# Mutating a nanobody against a saposin B-type domain

The target was a saposin B-type domain-containing protein from Ovalentaria.

Target sequence: FNPVCTLCMLFIKKLEALLPQNMTEDTIIKVMDEVCHLLPKSYKDQCDDFVEKYGAQIVEFLMSSAAPYTICSLLHLCLFEEKPAEGWSHVSYKQIWSFV

Starting nanobody (VHH), numbered sequentially along the chain: DVQLVESGGGLVQAGGSLRLSCAASGFSFSISNMYWGRQAPGKGREWVSGIKVFRRKKAYASSVKGRFTISRDNAKNTLYLQMNNLKPEDTALYYCVKEKVPGGGFGFPNEDDYYWGQGTQVTVSS

A model of the two together, with the target as the first chain:
């Protein structure tokens, strides 16, 4: 995985674990403010920049009922084949999500 | 159709206070970074204050720091500027400002990267 994809998957996985079932924009924003503190220290500065650049889109996707495990693909940060199309040999996004 | 409507301006004596409001519509206010700008007579537009969505970071121009307070109410889609200890040099048309894309930065380096309201006049007499 590239570094931005790895950061996105770590971030969204932590975010999913903290989100309540009935989300509002304000609750998502509050949880996102805490996620960067929960990541390994080596990601701290990258995480702050990531939230600044992609945070609004992540909120929009979650409010539109996008499944959290799809968000990094929807942001075009993780390029995974969900189905074989061009002879790619790939681990599915769901398999990678569970590994991370 | 982004709409930014400022209110709360007026005439006030030096040392006085005003609270500006900006009613926002046509976009998701709660996830947008918001700013106040102003334009004094015969001068260009000046960045005054900003409030970020994440971490609720607030920033102020040095000329207003300690006197002005930016705030927001996401439930009401409203941006505020509390202006205390007003000075004649604060006389200006005050604008509510929204960046078009995240990460526009402070200082308004390109005014076309922002949506601007019509402004509300603040006049501070000596």
């Amino acid at each position: 995985f590239n570094p931005v994809c790895t950061l996105c998957m770590l971030f969204i996985k932590k975010l999913e674990a903290l989100l309540p079932q009935n989300m509002t924009e304000d609750t998502i924003i509050k949880v996102m403010d805490e996620v960067c503190h929960l990541l390994p220290k080596s990601y701290k500065d990258q995480c702050d920049d990531f939230v600044e650049k992609y945070g609004a889109q992540i909120v929009e996707f979650l409010m539109s009922s996008a499944a959290p495990y799809t968000i990094c693909s929807l942001l075009h940060l993780c390029l995974f084949e969900e189905k074989p199309a061009e002879g790619w040999s790939h681990v599915s996004y769901k398999q990678i999500w569970s590994f991370v | 159709d982004v709409q930014l409507v400022e209110s709360g301006g007026g005439l006030v004596q030096a040392g006085g206070s005003l609270r500006l409001s900006c009613a926002a519509s046509g976009f998701s206010f709660s996830i947008s970074n918001m700013y106040w700008g102003r334009q004094a007579p015969g001068k260009g537009r000046e960045w005054v204050s900003g409030i970020k969505v994440f971490r609720r970071k607030k920033a102020y121009a040095s000329s207003v720091k300690g006197r002005f307070t930016i705030s927001r109410d996401n439930a009401k889609n409203t941006l505020y500027l509390q202006m205390n200890n007003l000075k004649p040099e604060d006389t200006a048309l005050y604008y509510c400002v929204k960046e078009k894309v995240p990460g526009g930065g402070f200082g308004f380096p390109n005014e076309d990267d922002y949506y601007w309201g019509q402004g509300t006049q603040v006049t501070v007499s000596s």

All structures and binding outcomes here are computer predictions based on a modelled interface, not measurements.

## 1. I31R

In the nanobody's CDR1, I31 rested against A56, V59 and E60 of the target. Replacing it with arginine was predicted to diminish binding relative to the starting design, and the mutant had no reliable docked position. Although arginine could in principle pair with the target's E60, its long, charged side chain was probably a poor match for the nonpolar alanine and valine.

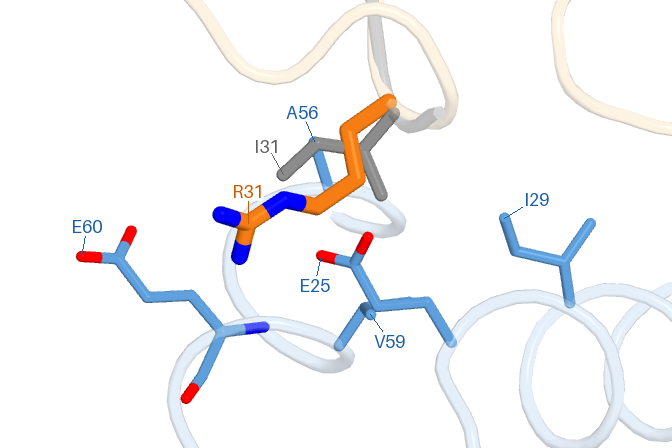
The nanobody's I31R mutation is shown with the old side chain in gray, the new one in orange, and target residues including A56, V59 and E60 in blue. Each close-up shows one of several predicted models, with close polar atoms joined by dashes; the description keeps to bonds found in a majority of the models.

## 2. I31F

This mutant exchanged the same isoleucine, beside the target's A56, V59 and E60, for phenylalanine. The change was expected to hurt, and the model could not place the nanobody with confidence. Being hydrophobic was apparently not enough here, perhaps because a broad, rigid ring did not fit the available space.

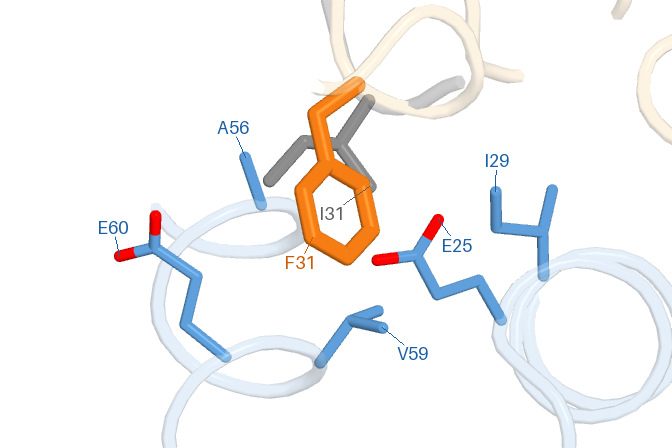
I31F is shown near target residues A56, V59 and E60.

## 3. N33D + F54W

The nanobody's N33, in CDR1, formed a hydrogen bond with the target's E52, while F54 in CDR2 lay against the target's I29, M32, V51 and G55. Together, the mutations were predicted to diminish binding, and no dependable arrangement of the complex emerged. Aspartate may have repelled E52, or tryptophan may have crowded the hydrophobic patch; the pair could not distinguish these possibilities.

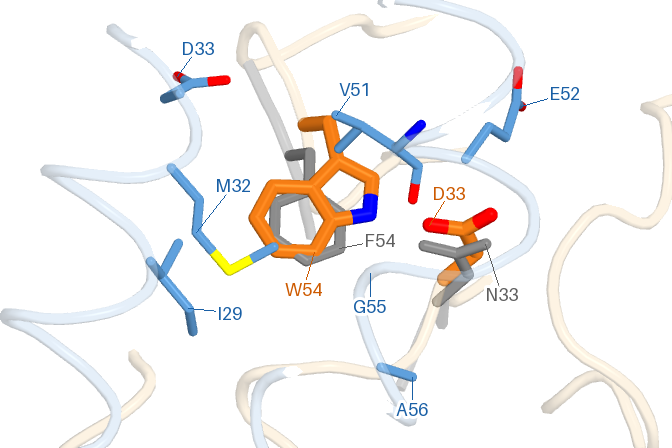
N33D + F54W is shown with target residues including I29, M32, V51, E52 and G55.

## 4. K52E

K52 in the nanobody's CDR2 made a salt bridge with the target residue that shared its number, E52. Reversing the lysine's charge was expected to hurt binding. The mutant's placement was uncertain, but the likely cause was simple: an attraction between opposite charges had given way to repulsion between carboxylates.

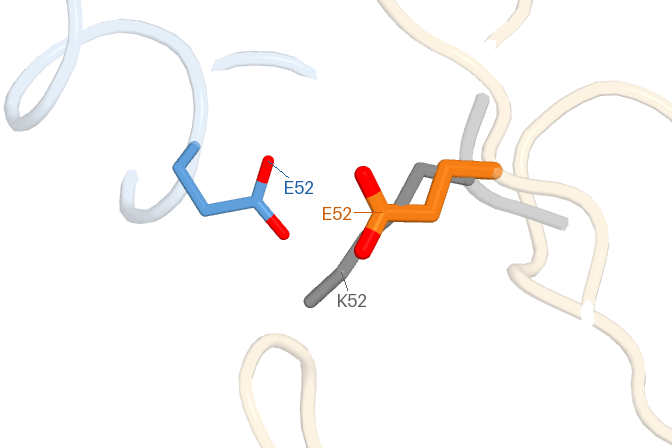
The nanobody's K52E mutation is shown beside the target's E52.

## 5. S30D

The hydroxyl-bearing S30 of CDR1 was hydrogen-bonded to the target's E25. With aspartate in its place, binding was predicted to diminish, and the model settled on no trustworthy complex. Serine can donate a hydrogen bond to glutamate, whereas ionized aspartate cannot, and the added negative charge was probably unwelcome near the target's E25 and D26.

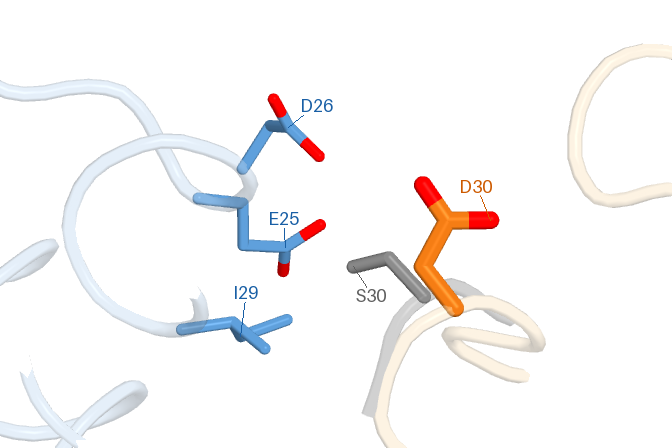
S30D is shown with target residues E25, D26 and I29.

## 6. F54R

Here arginine replaced the CDR2 phenylalanine that covered the target's I29, M32, V51 and G55. This was expected to hurt, and it left the binding position in doubt. Burying a charge against nonpolar residues is costly, and arginine probably could not reproduce the ring's close fit.

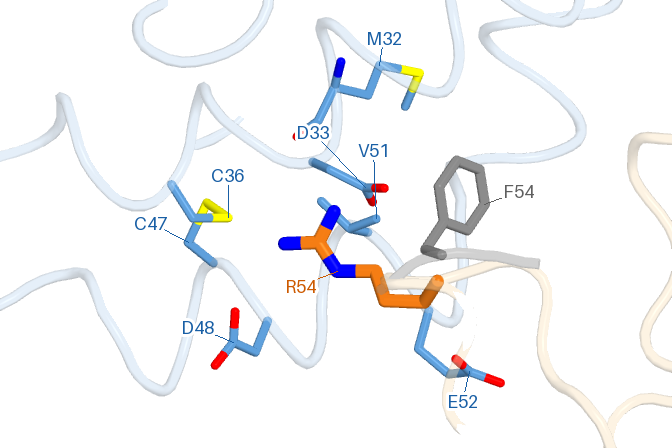
F54R, laid onto the earlier design's pose, is shown with target residues including M32, D33, D48, V51 and E52.

## 7. S30N + F54L

These mutations altered the nanobody's S30, which bonded to the target's E25, and F54, which sat on the patch around the target's M32 and V51. The combination was predicted to diminish binding and yielded no convincing docked structure. Both kept the general character of the old residue, polar or hydrophobic, so altered shape may have mattered, though this mutant alone could not show at which site.

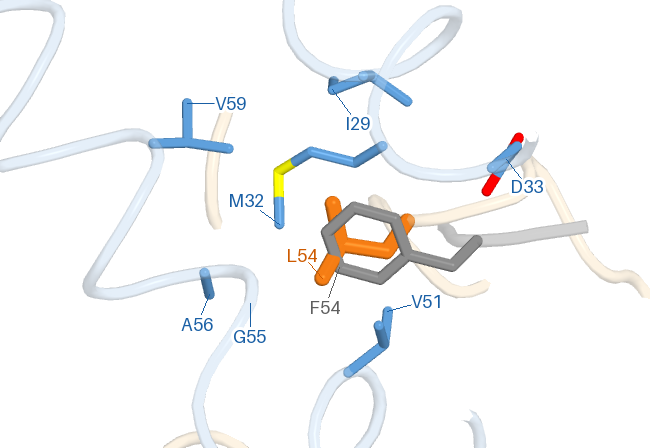
The F54L mutation of this pair is shown with target residues including I29, M32, V51 and G55.

## 8. I31T

Threonine took the place of the nanobody's I31, which touched the target's A56, V59 and E60. The mutation was expected to hurt binding, and its contacts could not be established. Threonine branches like isoleucine but is shorter and carries a hydroxyl, so it probably offered too little nonpolar surface.

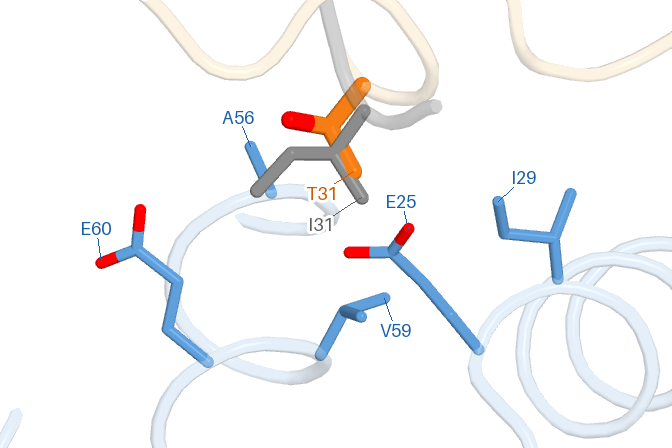
I31T is shown near target residues A56, V59 and E60.

## 9. F54L

This time F54 alone became leucine, at the nanobody's contact with the target's I29, M32, V51 and G55. Binding was predicted to diminish, with no reliable placement of the mutant. Leucine probably covered the patch less completely than a flat ring, which can lie close to a helix at a glycine. F54L might therefore have accounted for the result of mutant 7, leaving the effect of S30N unknown.

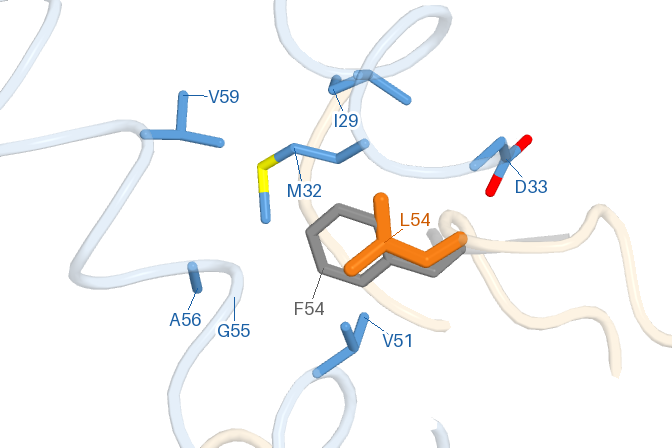
F54L is shown with target residues including I29, M32, V51 and G55.

## 10. I31G

Glycine removed the CDR1 side chain that met the target's A56, V59 and E60. Its loss was expected to hurt, and the modelled complex was uncertain. The mutation likely left a gap at the interface and may also have loosened the loop. The starting nanobody remained the best design so far.

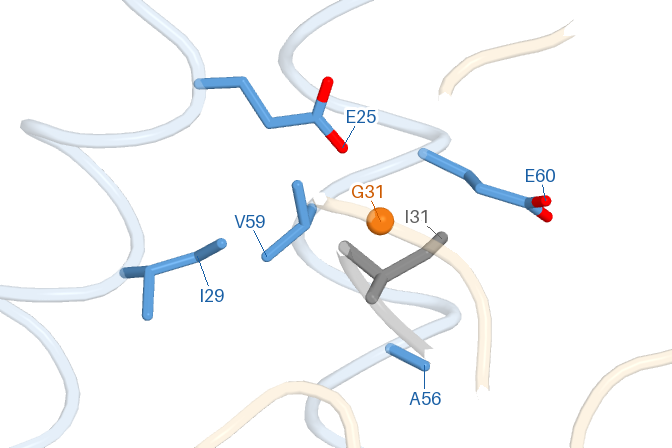
I31G is shown near target residues A56, V59 and E60.

## 11. S30Y

The nanobody's small S30, hydrogen-bonded to the target's E25, was replaced with tyrosine. This was predicted to boost binding greatly, and the mutant became the best design so far.

Y30 lay against the target's E25, I29 and V59, and the nanobody's S28 gained a hydrogen bond to the target's E60. The ring probably reached nonpolar surface that serine had left uncovered, without bringing the negative charge that aspartate had. That broader contact appeared to be worth more than the original hydrogen bond.

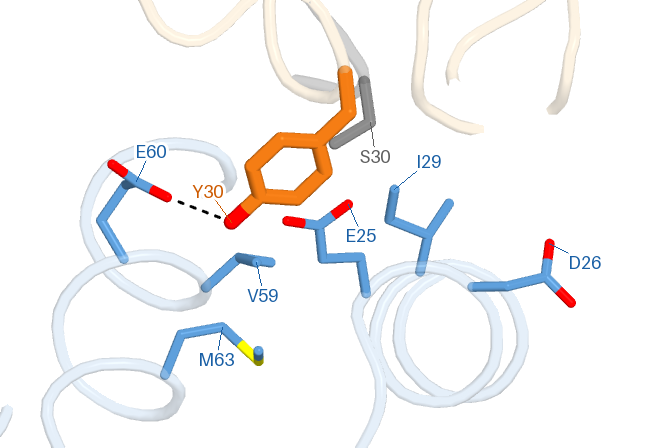
S30Y is shown with target residues including E25, I29, V59 and E60.

## 12. S28N + I31M

In the design carrying S30Y, CDR1's S28 was hydrogen-bonded to the target's E60, and I31 touched the target's I29, A56, V59 and E60. Mutating both was expected to hurt badly, and the nanobody could no longer be placed with confidence. Asparagine may have disturbed the hydrogen bond, or flexible methionine may have fitted less snugly, but their effects could not be separated.

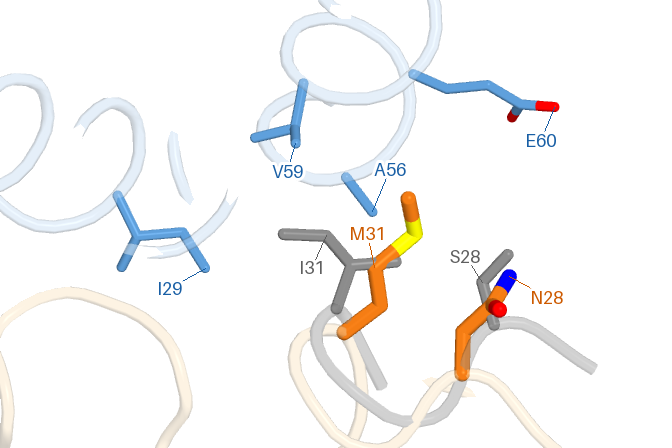
S28N + I31M is shown with target residues I29, A56, V59 and E60.

## 13. R55L

R55 in CDR2 formed a salt bridge with the target's D48 and a hydrogen bond through its backbone to the target's D33. Leucine at this position was predicted to boost binding, so R55L joined S30Y in the best design so far.

L55 kept the backbone bond and nestled against the target's D48 and E52, while the nanobody's K57 gained a salt bridge to E52. The nanobody's S28 lost its bond to E60, and K52 lost its close packing with E52 but kept its salt bridge. Exposed salt bridges often contribute little because water competes for the charges, so leucine's fit and the new K57 pairing plausibly outweighed the losses.

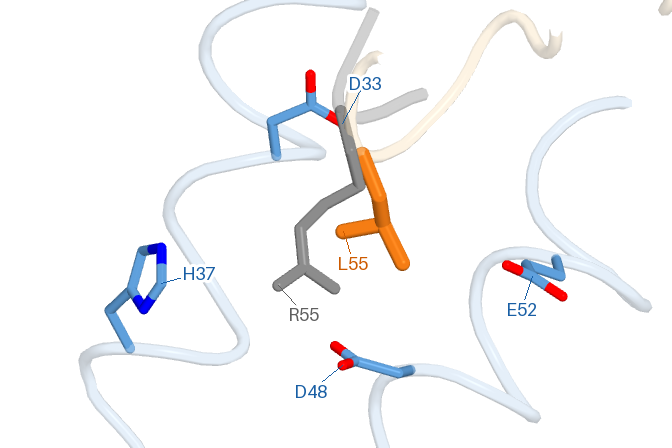
R55L is shown with target residues D33, H37, D48 and E52.

## 14. L55I

The nanobody's L55, with its backbone bond to the target's D33 and its side chain against D48 and E52, became isoleucine. This swap of isomers was expected to hurt.

I55 still touched D48 and E52, but the backbone bond disappeared, as did the salt bridge from the nanobody's K57. New contacts did not compensate: the nanobody's N33 hydrogen-bonded to the target's E52, K52 pressed against that same glutamate, and R56 met the target's D33. Isoleucine branches closer to the backbone than leucine, which may have shifted the loop.

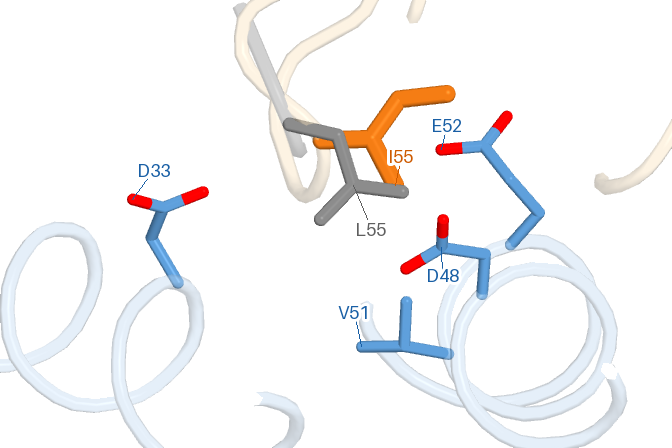
L55I is shown with target residues D33, D48, V51 and E52.

## 15. K52E + L55E

Glutamates replaced CDR2's K52, the salt-bridge partner of the target's E52, and L55, which contacted the target's D33, D48 and E52. Binding was predicted to diminish sharply, and no credible complex was found. Both new charges probably faced an already acidic surface. K52E had been unfavorable alone in the starting design, so the share due to L55E remained unclear.

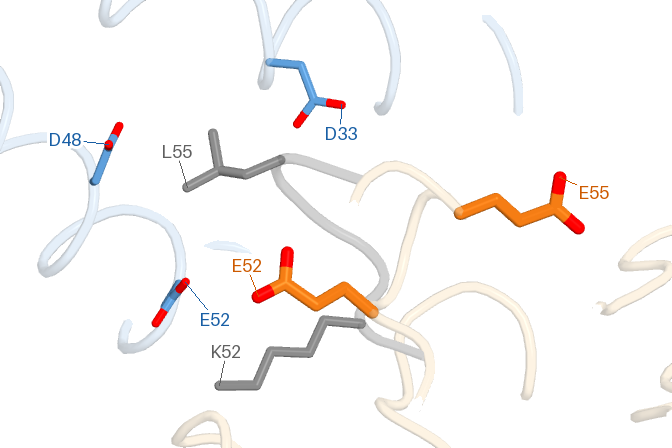
K52E + L55E, laid onto the earlier design's pose, is shown with target residues D33, D48 and E52.

## 16. R56W + K57H

In CDR2, R56 only grazed the target's K30 and D33, whereas K57 formed a salt bridge with the target's E52. The pair of mutations was expected to hurt a great deal, and the docking became unreliable. Histidine is shorter than lysine and mostly uncharged at neutral pH, so it may have broken the bridge. Tryptophan's bulk and the loss of arginine's charge could also have contributed.

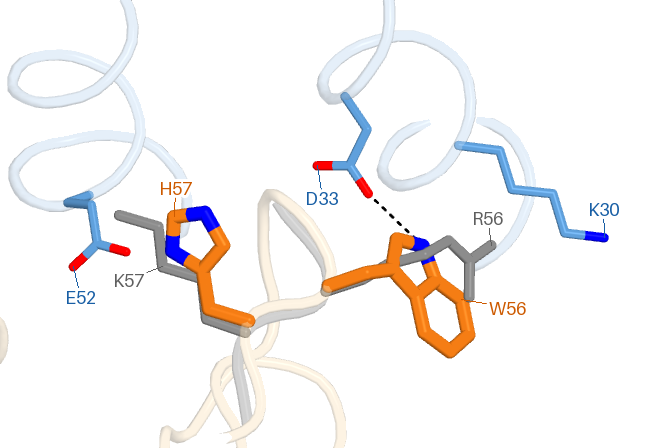
R56W + K57H is shown with target residues K30, D33 and E52.

## 17. F54Y

In the best design so far, the nanobody's F54 contacted the target's I29, M32, V51, G55, A56 and V59. Adding a hydroxyl to its ring was predicted to diminish binding severely and left no well-defined complex. The site was probably too tight and nonpolar for that group, which would have needed both room and a hydrogen-bond partner.

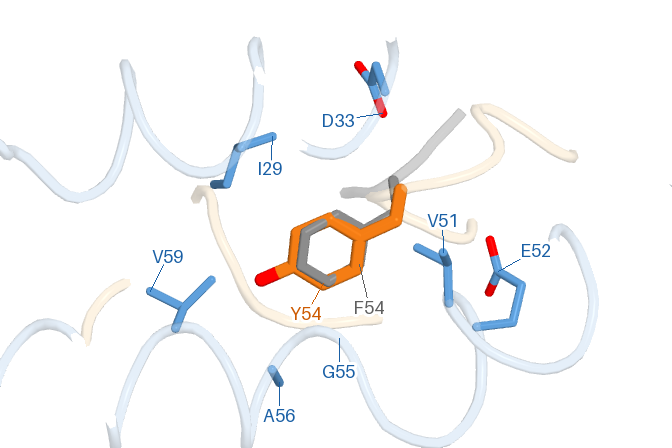
F54Y is shown with target residues including I29, V51, G55, A56 and V59.

## 18. I31L + K58I

The nanobody's I31 sat against the target's A56, V59 and E60, while K58 in CDR2 had no consistent contact with the target. Together, the mutations were expected to help, and both were kept.

L31 touched the same residues as isoleucine had, and I58 made no lasting contact, so the contacts did not explain the gain. Leucine may have fitted better, or I58 may have influenced the loop indirectly; neither was tested alone.

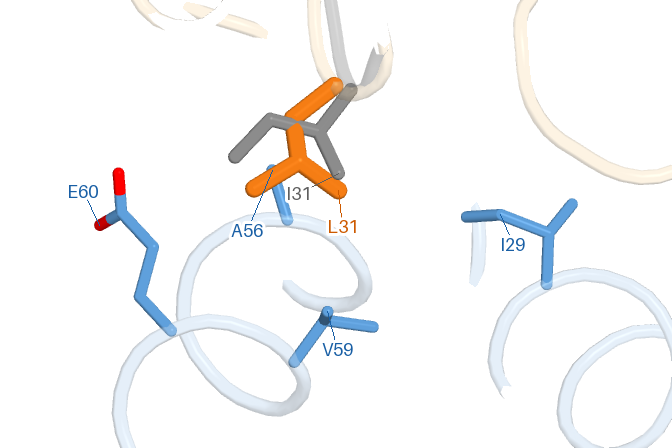
The I31L mutation is shown with target residues I29, A56, V59 and E60.

## The resulting design

The best design overall carried S30Y + I31L + R55L + K58I. It was predicted to boost binding greatly over the starting nanobody, and its interface was modelled with confidence.

Final sequence: DVQLVESGGGLVQAGGSLRLSCAASGFSFYLSNMYWGRQAPGKGREWVSGIKVFLRKIAYASSVKGRFTISRDNAKNTLYLQMNNLKPEDTALYYCVKEKVPGGGFGFPNEDDYYWGQGTQVTVSS

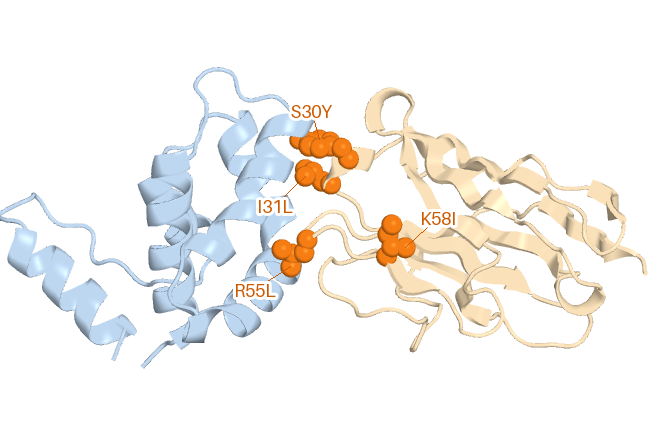
The whole final complex is shown with the target in pale blue, the nanobody in pale orange, and the side chains that differ from the start as orange spheres.

## What the predictions favored

The predictions favored close hydrophobic contact with the target's helices. Nanobody position 54 did best with phenylalanine, spanning the target's I29, M32, V51, G55, A56 and V59, with V53 alongside on I29. Tyrosine suited position 30, where it reached the target's E25, I29 and V59. Position 31 called for a medium-sized, branched aliphatic side chain, isoleucine or leucine, against A56, V59 and E60.

On the target's acidic edge, the favored arrangement had leucine at nanobody position 55, touching D48, V51 and E52 while its backbone bonded to D33. Lysines at nanobody positions 52 and 57 paired with the target's E52.

The predictions argued against negative charge at nanobody positions 30 and 52, and against charged, polar, aromatic or absent side chains at 31. Even conservative mutations such as F54Y, F54L and L55I were disfavored, suggesting that this surface needed the right shape as well as the right chemistry.